# Fitting a minibinder to an annelid CS domain-containing protein

A surface that mixes exposed aromatic rings with acidic loops asks for two kinds of chemistry. The rings offer nonpolar area to bury, while nearby carboxylates and backbone carbonyls need polar partners if they are to give up their water. A site on a CS domain-containing protein from Annelida posed this problem for a 90-residue helical minibinder.

Target sequence: MANDRHLPSVQWAQRKDKLYLTINVEDCKDPTIKLEQNSLHFEGVGNKEALHYDITIEFYGDVDPEKSKHVVLPRHIQFVVYKKESGPFWPRLLKDKTKVHWLKTDFDKWRDEDDSDVDESKDFAFEDMMNNMGSYKGPEEDMADDERDSDDEG

Starting binder: SHNGLTAKQIRKMLIRDLEILRKTADRRAAIRLLRAYIMILEINARLASGLERQHIEGFANYVRRNVEKLKRGKDPLRVIERMLDLLYNA

Backbone model:
């Protein structure tokens, strides 16, 4: 009972050079995350410390752990996993062709392969936000500045 | 009971309609169908919560992007086939 291990819901999308993964575990504090060249292992306790989650995702192709990054957020864990080689889209996320119930398409991030060169600005903005959240809390002061021109004066 | 449709249910409905449209691949009919599905998805997103709502909202955004492809002149058969490929595997 206390040692039951649950599979989290995972969503994915891709680009020529990277994968976007979301592991849907809420309130996960200090998970164990081990990204290797061909797999991602995630283990953590979530849902107000009630559930123990454990999953190993074996990828279709190789990735680059040193370039890849993640951020733990209140409702999920977001990953940007760089493929070892940029190239054609993978036909699936997993090495194994078997469909699994825990893996779903991230429709919001999904792009078809013939679209993938069109709008990279959103990808850069998303990655930039992850860098600021994962390793740096934001400059304490610069974010207060804002850009603005004060709409307040209307 | 019947508070709203899930993303999975809407996906199955759309697959069926896209298979019919694939036979003629008419651009106007495809745009009209996909616009109707955007409305269905937006209504059902308001009825859902949590992860299900997020999935339905993302699905609507995906359909919206495909309407734009059709309006820009992309081949309707290609758009329909790419959507079917994704939806069968989603």
């Amino acid at each position: 009972m206390a040692n039951d291990r649950h599979l989290p819901s995972v969503q994915w999308a891709q680009r020529k050079d990277k994968l976007y993964l979301t592991i849907n575990v809420e309130d996960c504090k200090d998970p164990t995350i081990k990204l290797e060249q061909n797999s991602l292992h995630f283990e953590g306790v979530g849902n107000k410390e009630a559930l123990h989650y454990d999953i190993t995702i074996e990828f279709y192709g190789d990735v680059d752990p040193e370039k890849s990054k993640h951020v733990v957020l209140p409702r999920h864990i977001q990953f940007v996993v760089y493929k070892k080689e940029s190239g054609p889209f993978w036909p699936r996320l997993l090495k194994d062709k078997t469909k699994v119930h825990w893996l779903k398409t991230d429709f919001d991030k999904w792009r078809d392969e013939d679209d993938s060169d069109v709008d990279e600005s959103k990808d850069f903005a998303f990655e930039d936000m992850m860098n600021n959240m994962g390793s740096y809390k934001g400059p304490e002061e610069d974010m207060a500045d804002d850009e603005r021109d004060s709409d307040d004066e209307g | 009971s019947h508070n709203g449709l899930t993303a999975k249910q809407i996906r199955k409905m759309l697959i069926r309609d896209l298979e019919i449209l694939r036979k003629t691949a008419d651009r106007r009919a495809a745009i009209r169908l996909l616009r109707a599905y955007i409305m269905i998805l937006e209504i059902n997103a308001r009825l859902a919560s949590g992860l299900e709502r997020q999935h339905i909202e993302g699905f609507a955004n995906y359909v919206r992007r495909n309407v734009e492809k059709l309006k820009r002149g992309k081949d309707p058969l290609r758009v329909i086939e790419r959507m079917l490929d994704l939806l069968y595997n989603a």

All structures and outcomes described here were predicted by a model, and none came from experiment.

Initially, binder helices 3 and 4 surrounded target F107, while binder lysines reached target D112, D114 and D115. Each variant added mutations to the incumbent, the best binder so far, and was compared with it.

## H55Y, F59L and N66K

With H55Y, F59L and N66K in helix 3, predicted affinity rose, and this variant became the incumbent. Y55 gave up the histidine's contacts with target Q11, including a hydrogen bond, but kept target K104 and reached F107. L59 lay against target F107, as the phenylalanine had. Position 66, previously unengaged, gained a salt bridge to target D112. Either ring burial or charge pairing could explain the gain.

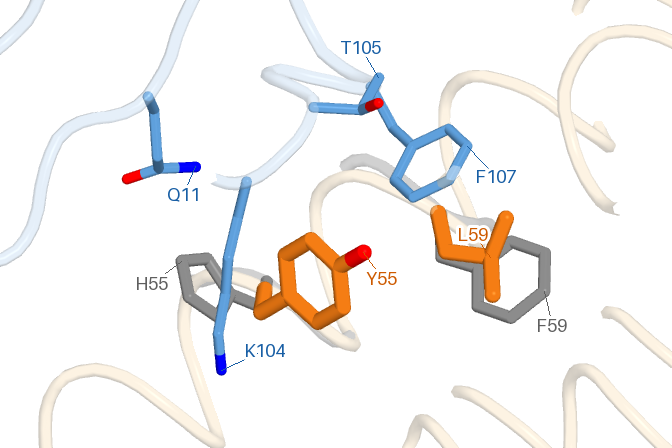
H55Y and F59L near target Q11, K104, T105 and F107, with old side chains gray, new ones orange and target residues blue. Only one of the repeated predictions is pictured each time, with dashes for its possible hydrogen bonds; some don't hold up in repeat predictions, and the text doesn't count them.

## K66L and Y88F

The K66L, Y88F variant was a poorer predicted binder. Leucine only grazed target D112, where lysine had formed a salt bridge. In helix 4, position 88 went from a marginal contact with target K99 to a backbone hydrogen bond. The lost charge pair was a plausible cause, although the binder also shifted on the target.

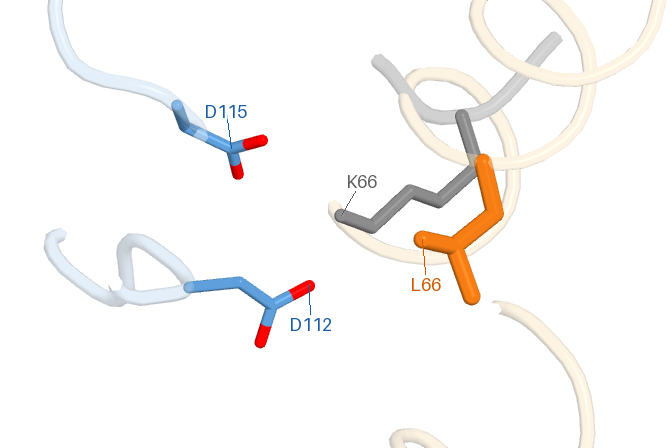
K66L beside target D112 and D115.

## R11I

On its own, R11I was predicted to improve binding and was carried forward. The arginine in helix 1 had made no lasting target contact, whereas isoleucine rested against target F107. A branched hydrocarbon probably shielded that ring better than a flexible, charged side chain that favors water.

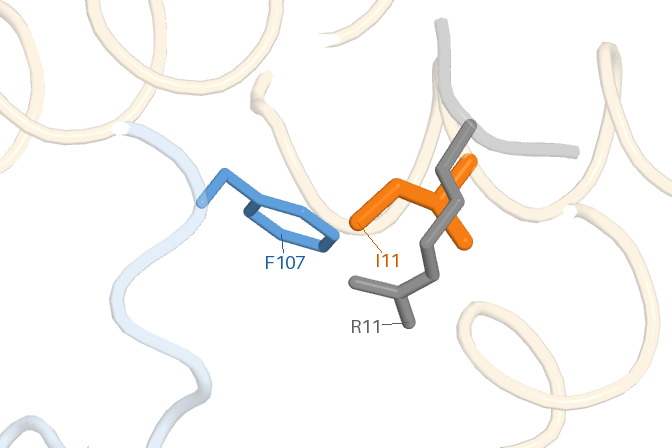
R11I next to target F107.

## M39R and A90Q

Combining M39R with A90Q left predicted affinity about the same, so the incumbent stayed. Position 39 in helix 2 had no steady partner before or after. At the binder's tip, Q90 gained a hydrogen bond to target T105 and contact with F107, where alanine had been unengaged. These additions brought no evident benefit.

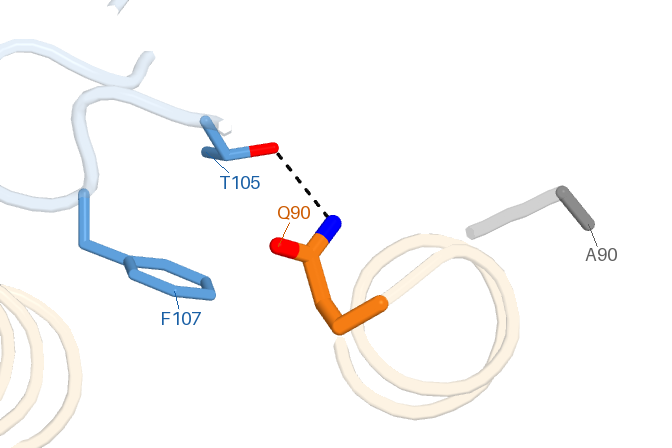
A90Q near target T105 and F107, with the old binder laid onto the new pose.

## I56L and Y88K

I56L and Y88K finished roughly level with the incumbent in the prediction and were not kept. Neither side chain at position 56 in helix 3 engaged the target. K88 merely brushed target K99, losing the tyrosine's backbone hydrogen bond, which suggested that this bond mattered little.

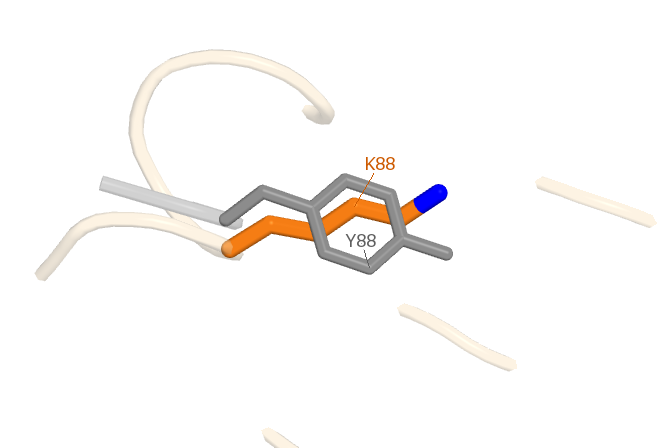
Y88K, with no target residue close enough to be drawn.

## Y55H and L86V

Predicted affinity fell with Y55H and L86V. H55 still touched target K104 and F107 and added a hydrogen bond to the T105 backbone. In helix 4, the shorter V86 retained target F107 and W110 but lost T105. Binder R72 also gained a salt bridge to target D117. Smaller side chains may have sealed the aromatic patch less well, outweighing the new polar contacts.

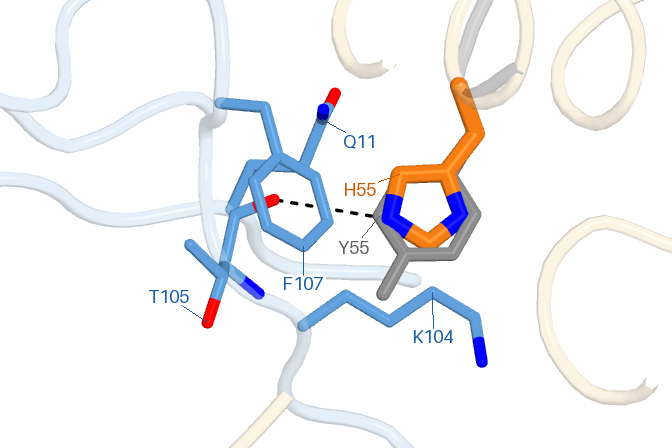
Y55H among target Q11, K104, T105 and F107.

## M39R and R82N

The pairing of M39R and R82N came out ahead in the prediction, and both entered the incumbent. R39 again found no target partner. In helix 4, R82 had leaned on target D112 and formed a salt bridge with D114. Asparagine lost that bridge but stayed against target D112 and hydrogen-bonded to it. A short amide may have fitted this spot better, although R82N was never tested alone.

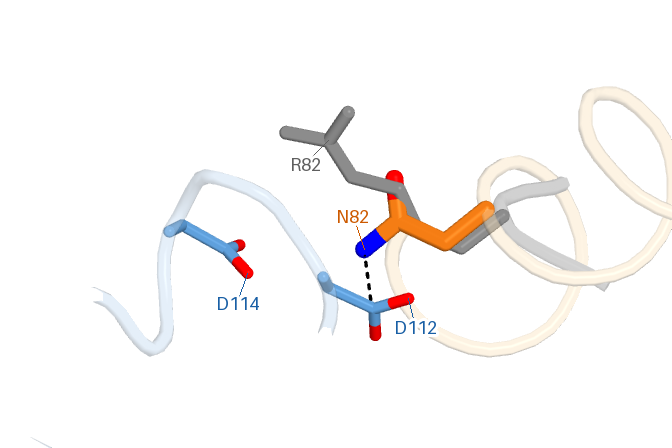
R82N beside target D112 and D114.

## L51A, R65H and L87A

Together, L51A, R65H and L87A were predicted to impair binding severely. From helix 3, R65 had hydrogen-bonded to the backbone of target F107, D108 and W110, a task suited to arginine's broad guanidinium group. Histidine touched target V118 instead. The alanines at 51 and 87 lost target N24 and F107, respectively, and the binder moved. Any of these losses could have contributed.

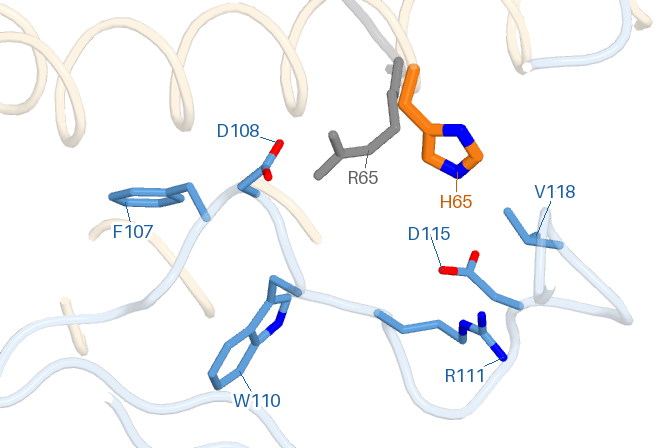
R65H with target F107, D108, W110, R111, D115 and V118.

## A90L

The single mutation A90L came out behind in the prediction. In the incumbent, A90 now touched target F107 and made a backbone hydrogen bond to K99, and leucine preserved both. Elsewhere, binder I11 and L87 lost target F107, and binder R65 lost its bond to the target D108 backbone. Binder K74 gained a salt bridge to target D115. The bulkier end residue probably disturbed its neighbors' packing.

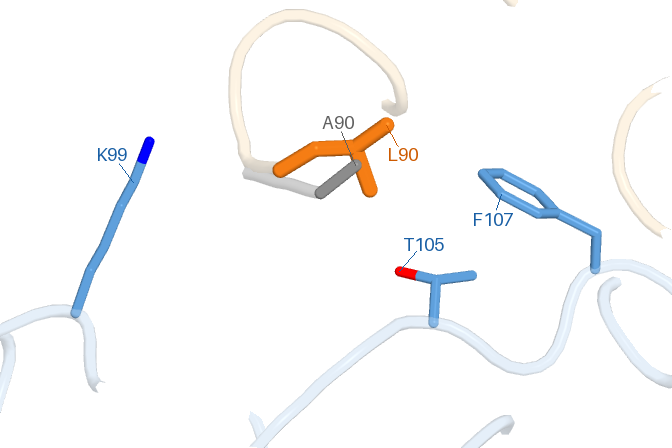
A90L near target K99, T105 and F107.

## I11V, R65N and K69E

A variant carrying I11V, R65N and K69E was predicted to bind far worse. V11 no longer reached target F107, and N65 lost the arginine's backbone hydrogen bonds. In helix 3, E69 placed negative charge beside target D112 and D115, the lysine's former salt-bridge partners. Binder N82 also lost its hydrogen bond to target D112. Shorter reach and repulsion probably compounded each other.

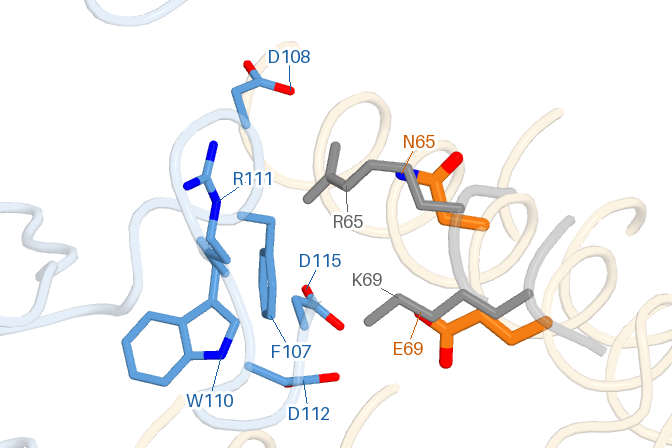
R65N and K69E facing target F107, D108, W110, R111, D112 and D115.

## L59W and R78Y

Predicted affinity fell steeply with L59W and R78Y. W59 still met target F107, but binder I11 lost that ring, while binder Y62 gained target W110. In helix 4, Y78 replaced a salt bridge to target D114 with a hydrogen bond and packing. Crowding by the indole, the missing positive charge, or both may have been responsible.

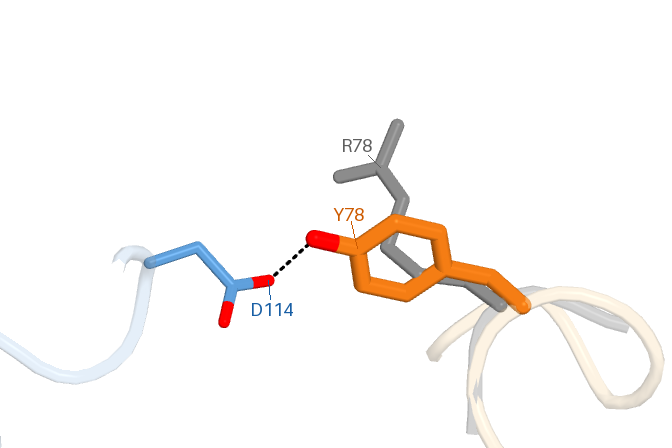
R78Y next to target D114.

## G58L, Y62M and L86M

G58L, Y62M and L86M produced a far poorer predicted binder. In helix 3, position 58 stayed marginal, and M62 kept target F107 while adding W110. M86 retained both target rings but exchanged packing against T105 for a backbone hydrogen bond.

These local changes explained little. Elsewhere, despite some new polar contacts, binder L51 lost target N24, and binder N61 and R65 lost hydrogen bonds to target D108. The reshaped side chains may have unsettled the wider interface.

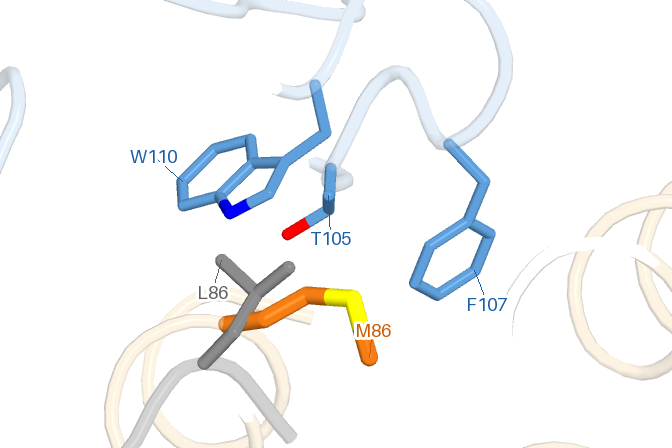
L86M beside target T105, F107 and W110.

## L59F

Reverting position 59 with L59F made little difference to predicted binding, and leucine stayed. Both residues sat against target F107, so either nonpolar shape appeared adequate. This hinted that the first variant's gain owed more to H55Y or N66K, although the surrounding sequence had since changed.

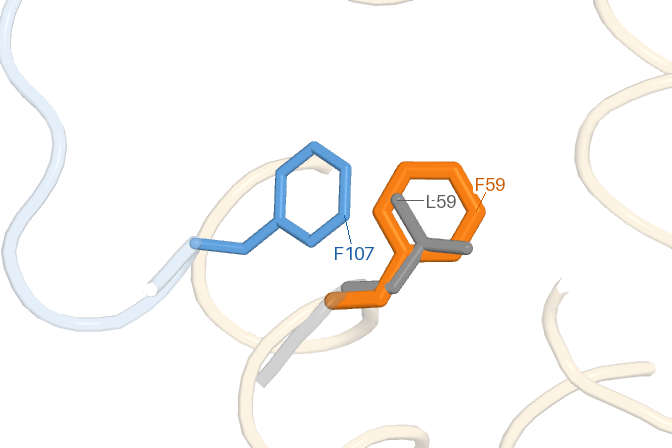
L59F next to target F107.

## Y55F

Y55F was predicted to bind about as well as the incumbent, which was retained. Although the binder's placement shifted, phenylalanine contacted target K104 and F107 just as tyrosine had. The hydroxyl therefore seemed dispensable.

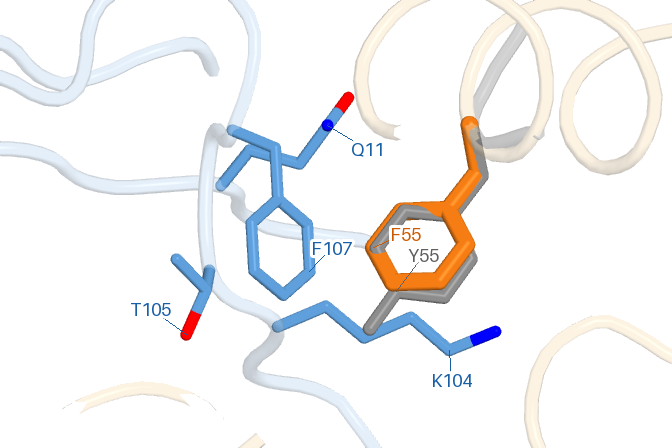
Y55F near target Q11, K104, T105 and F107, with the old binder superimposed on the new pose.

## I11D, N82R and N89D

The combination of I11D, N82R and N89D was predicted to impair binding. D11 lost target F107, as expected of a carboxylate beside a nonpolar ring. R82 traded target D112 for a salt bridge to D114. Position 89 in helix 4 still only skimmed target K99 and T105, and binder Y88 gained a backbone hydrogen bond to K99. Undoing the contacts acquired at 11 and 82 was the likeliest explanation.

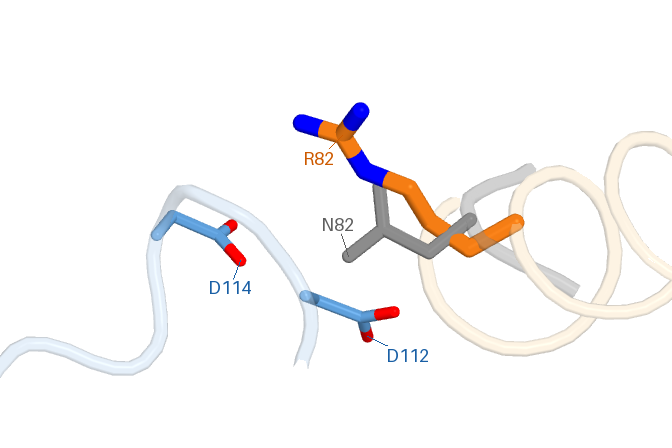
N82R beside target D112 and D114.

## Y55E, R65N and R78E

With Y55E, R65N and R78E, the variant came out far behind in the prediction. E55 formed a salt bridge with target K104 but left F107. N65 again failed to hold the target backbone, E78 turned attraction to target D114 into a like-charge encounter, and binder N82 lost its hydrogen bond to target D112. The new charge pair apparently could not offset these losses.

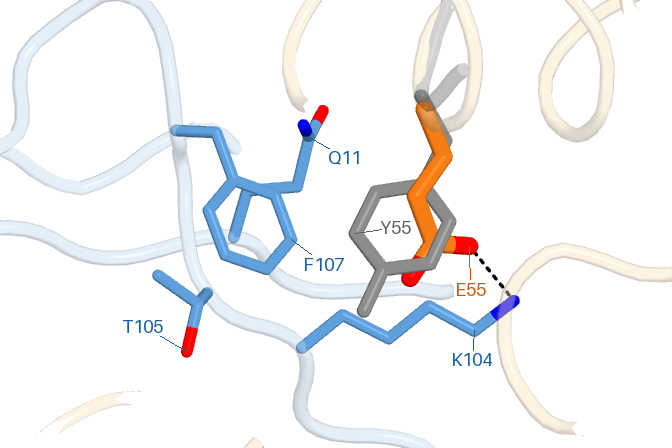
Y55E among target Q11, K104, T105 and F107.

## The final design: R11I, M39R, H55Y, F59L, N66K and R82N

The incumbent established by M39R and R82N was the best overall. It was a far better predicted binder than the starting design, and its interface was modelled with confidence.

Final binder: SHNGLTAKQIIKMLIRDLEILRKTADRRAAIRLLRAYIRILEINARLASGLERQYIEGLANYVRRKVEKLKRGKDPLRVIENMLDLLYNA

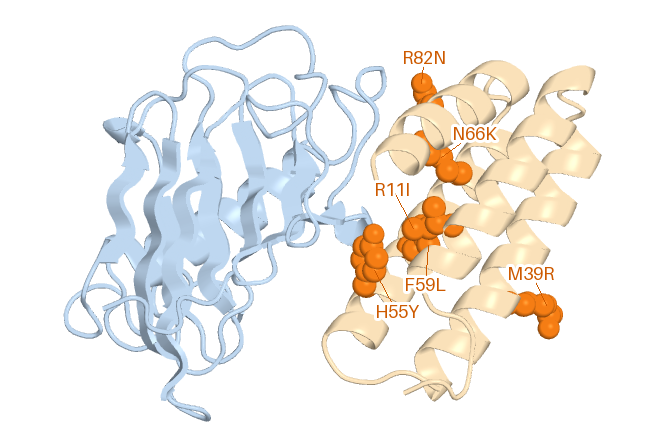
The final complex, with the target pale blue, the binder pale orange and side chains that differ from the start as orange spheres.

## What this target wanted from a binder

The predictions favored a snug nonpolar enclosure for target F107, formed by binder I11, Y55, L59, Y62, L86, L87 and A90, with L86 also covering target T105 and W110. Isoleucine at 11 was the only gain traced to a single mutation. Position 55 accepted tyrosine or phenylalanine, and 59 leucine or phenylalanine. At 90, alanine fared better than leucine, while glutamine appeared tolerated.

Around that core, the favored designs used binder R65 to hydrogen-bond to the target backbone, and N61 and N82 to engage target D108 and D112. Positive side chains at binder 66, 69 and 78 paired with target D112, D114 and D115. Although the evidence came mostly from combined mutations, the predictions argued against shortening R65, trimming or overfilling the enclosure, and placing acidic side chains beside the target's aromatic patch or acidic loop.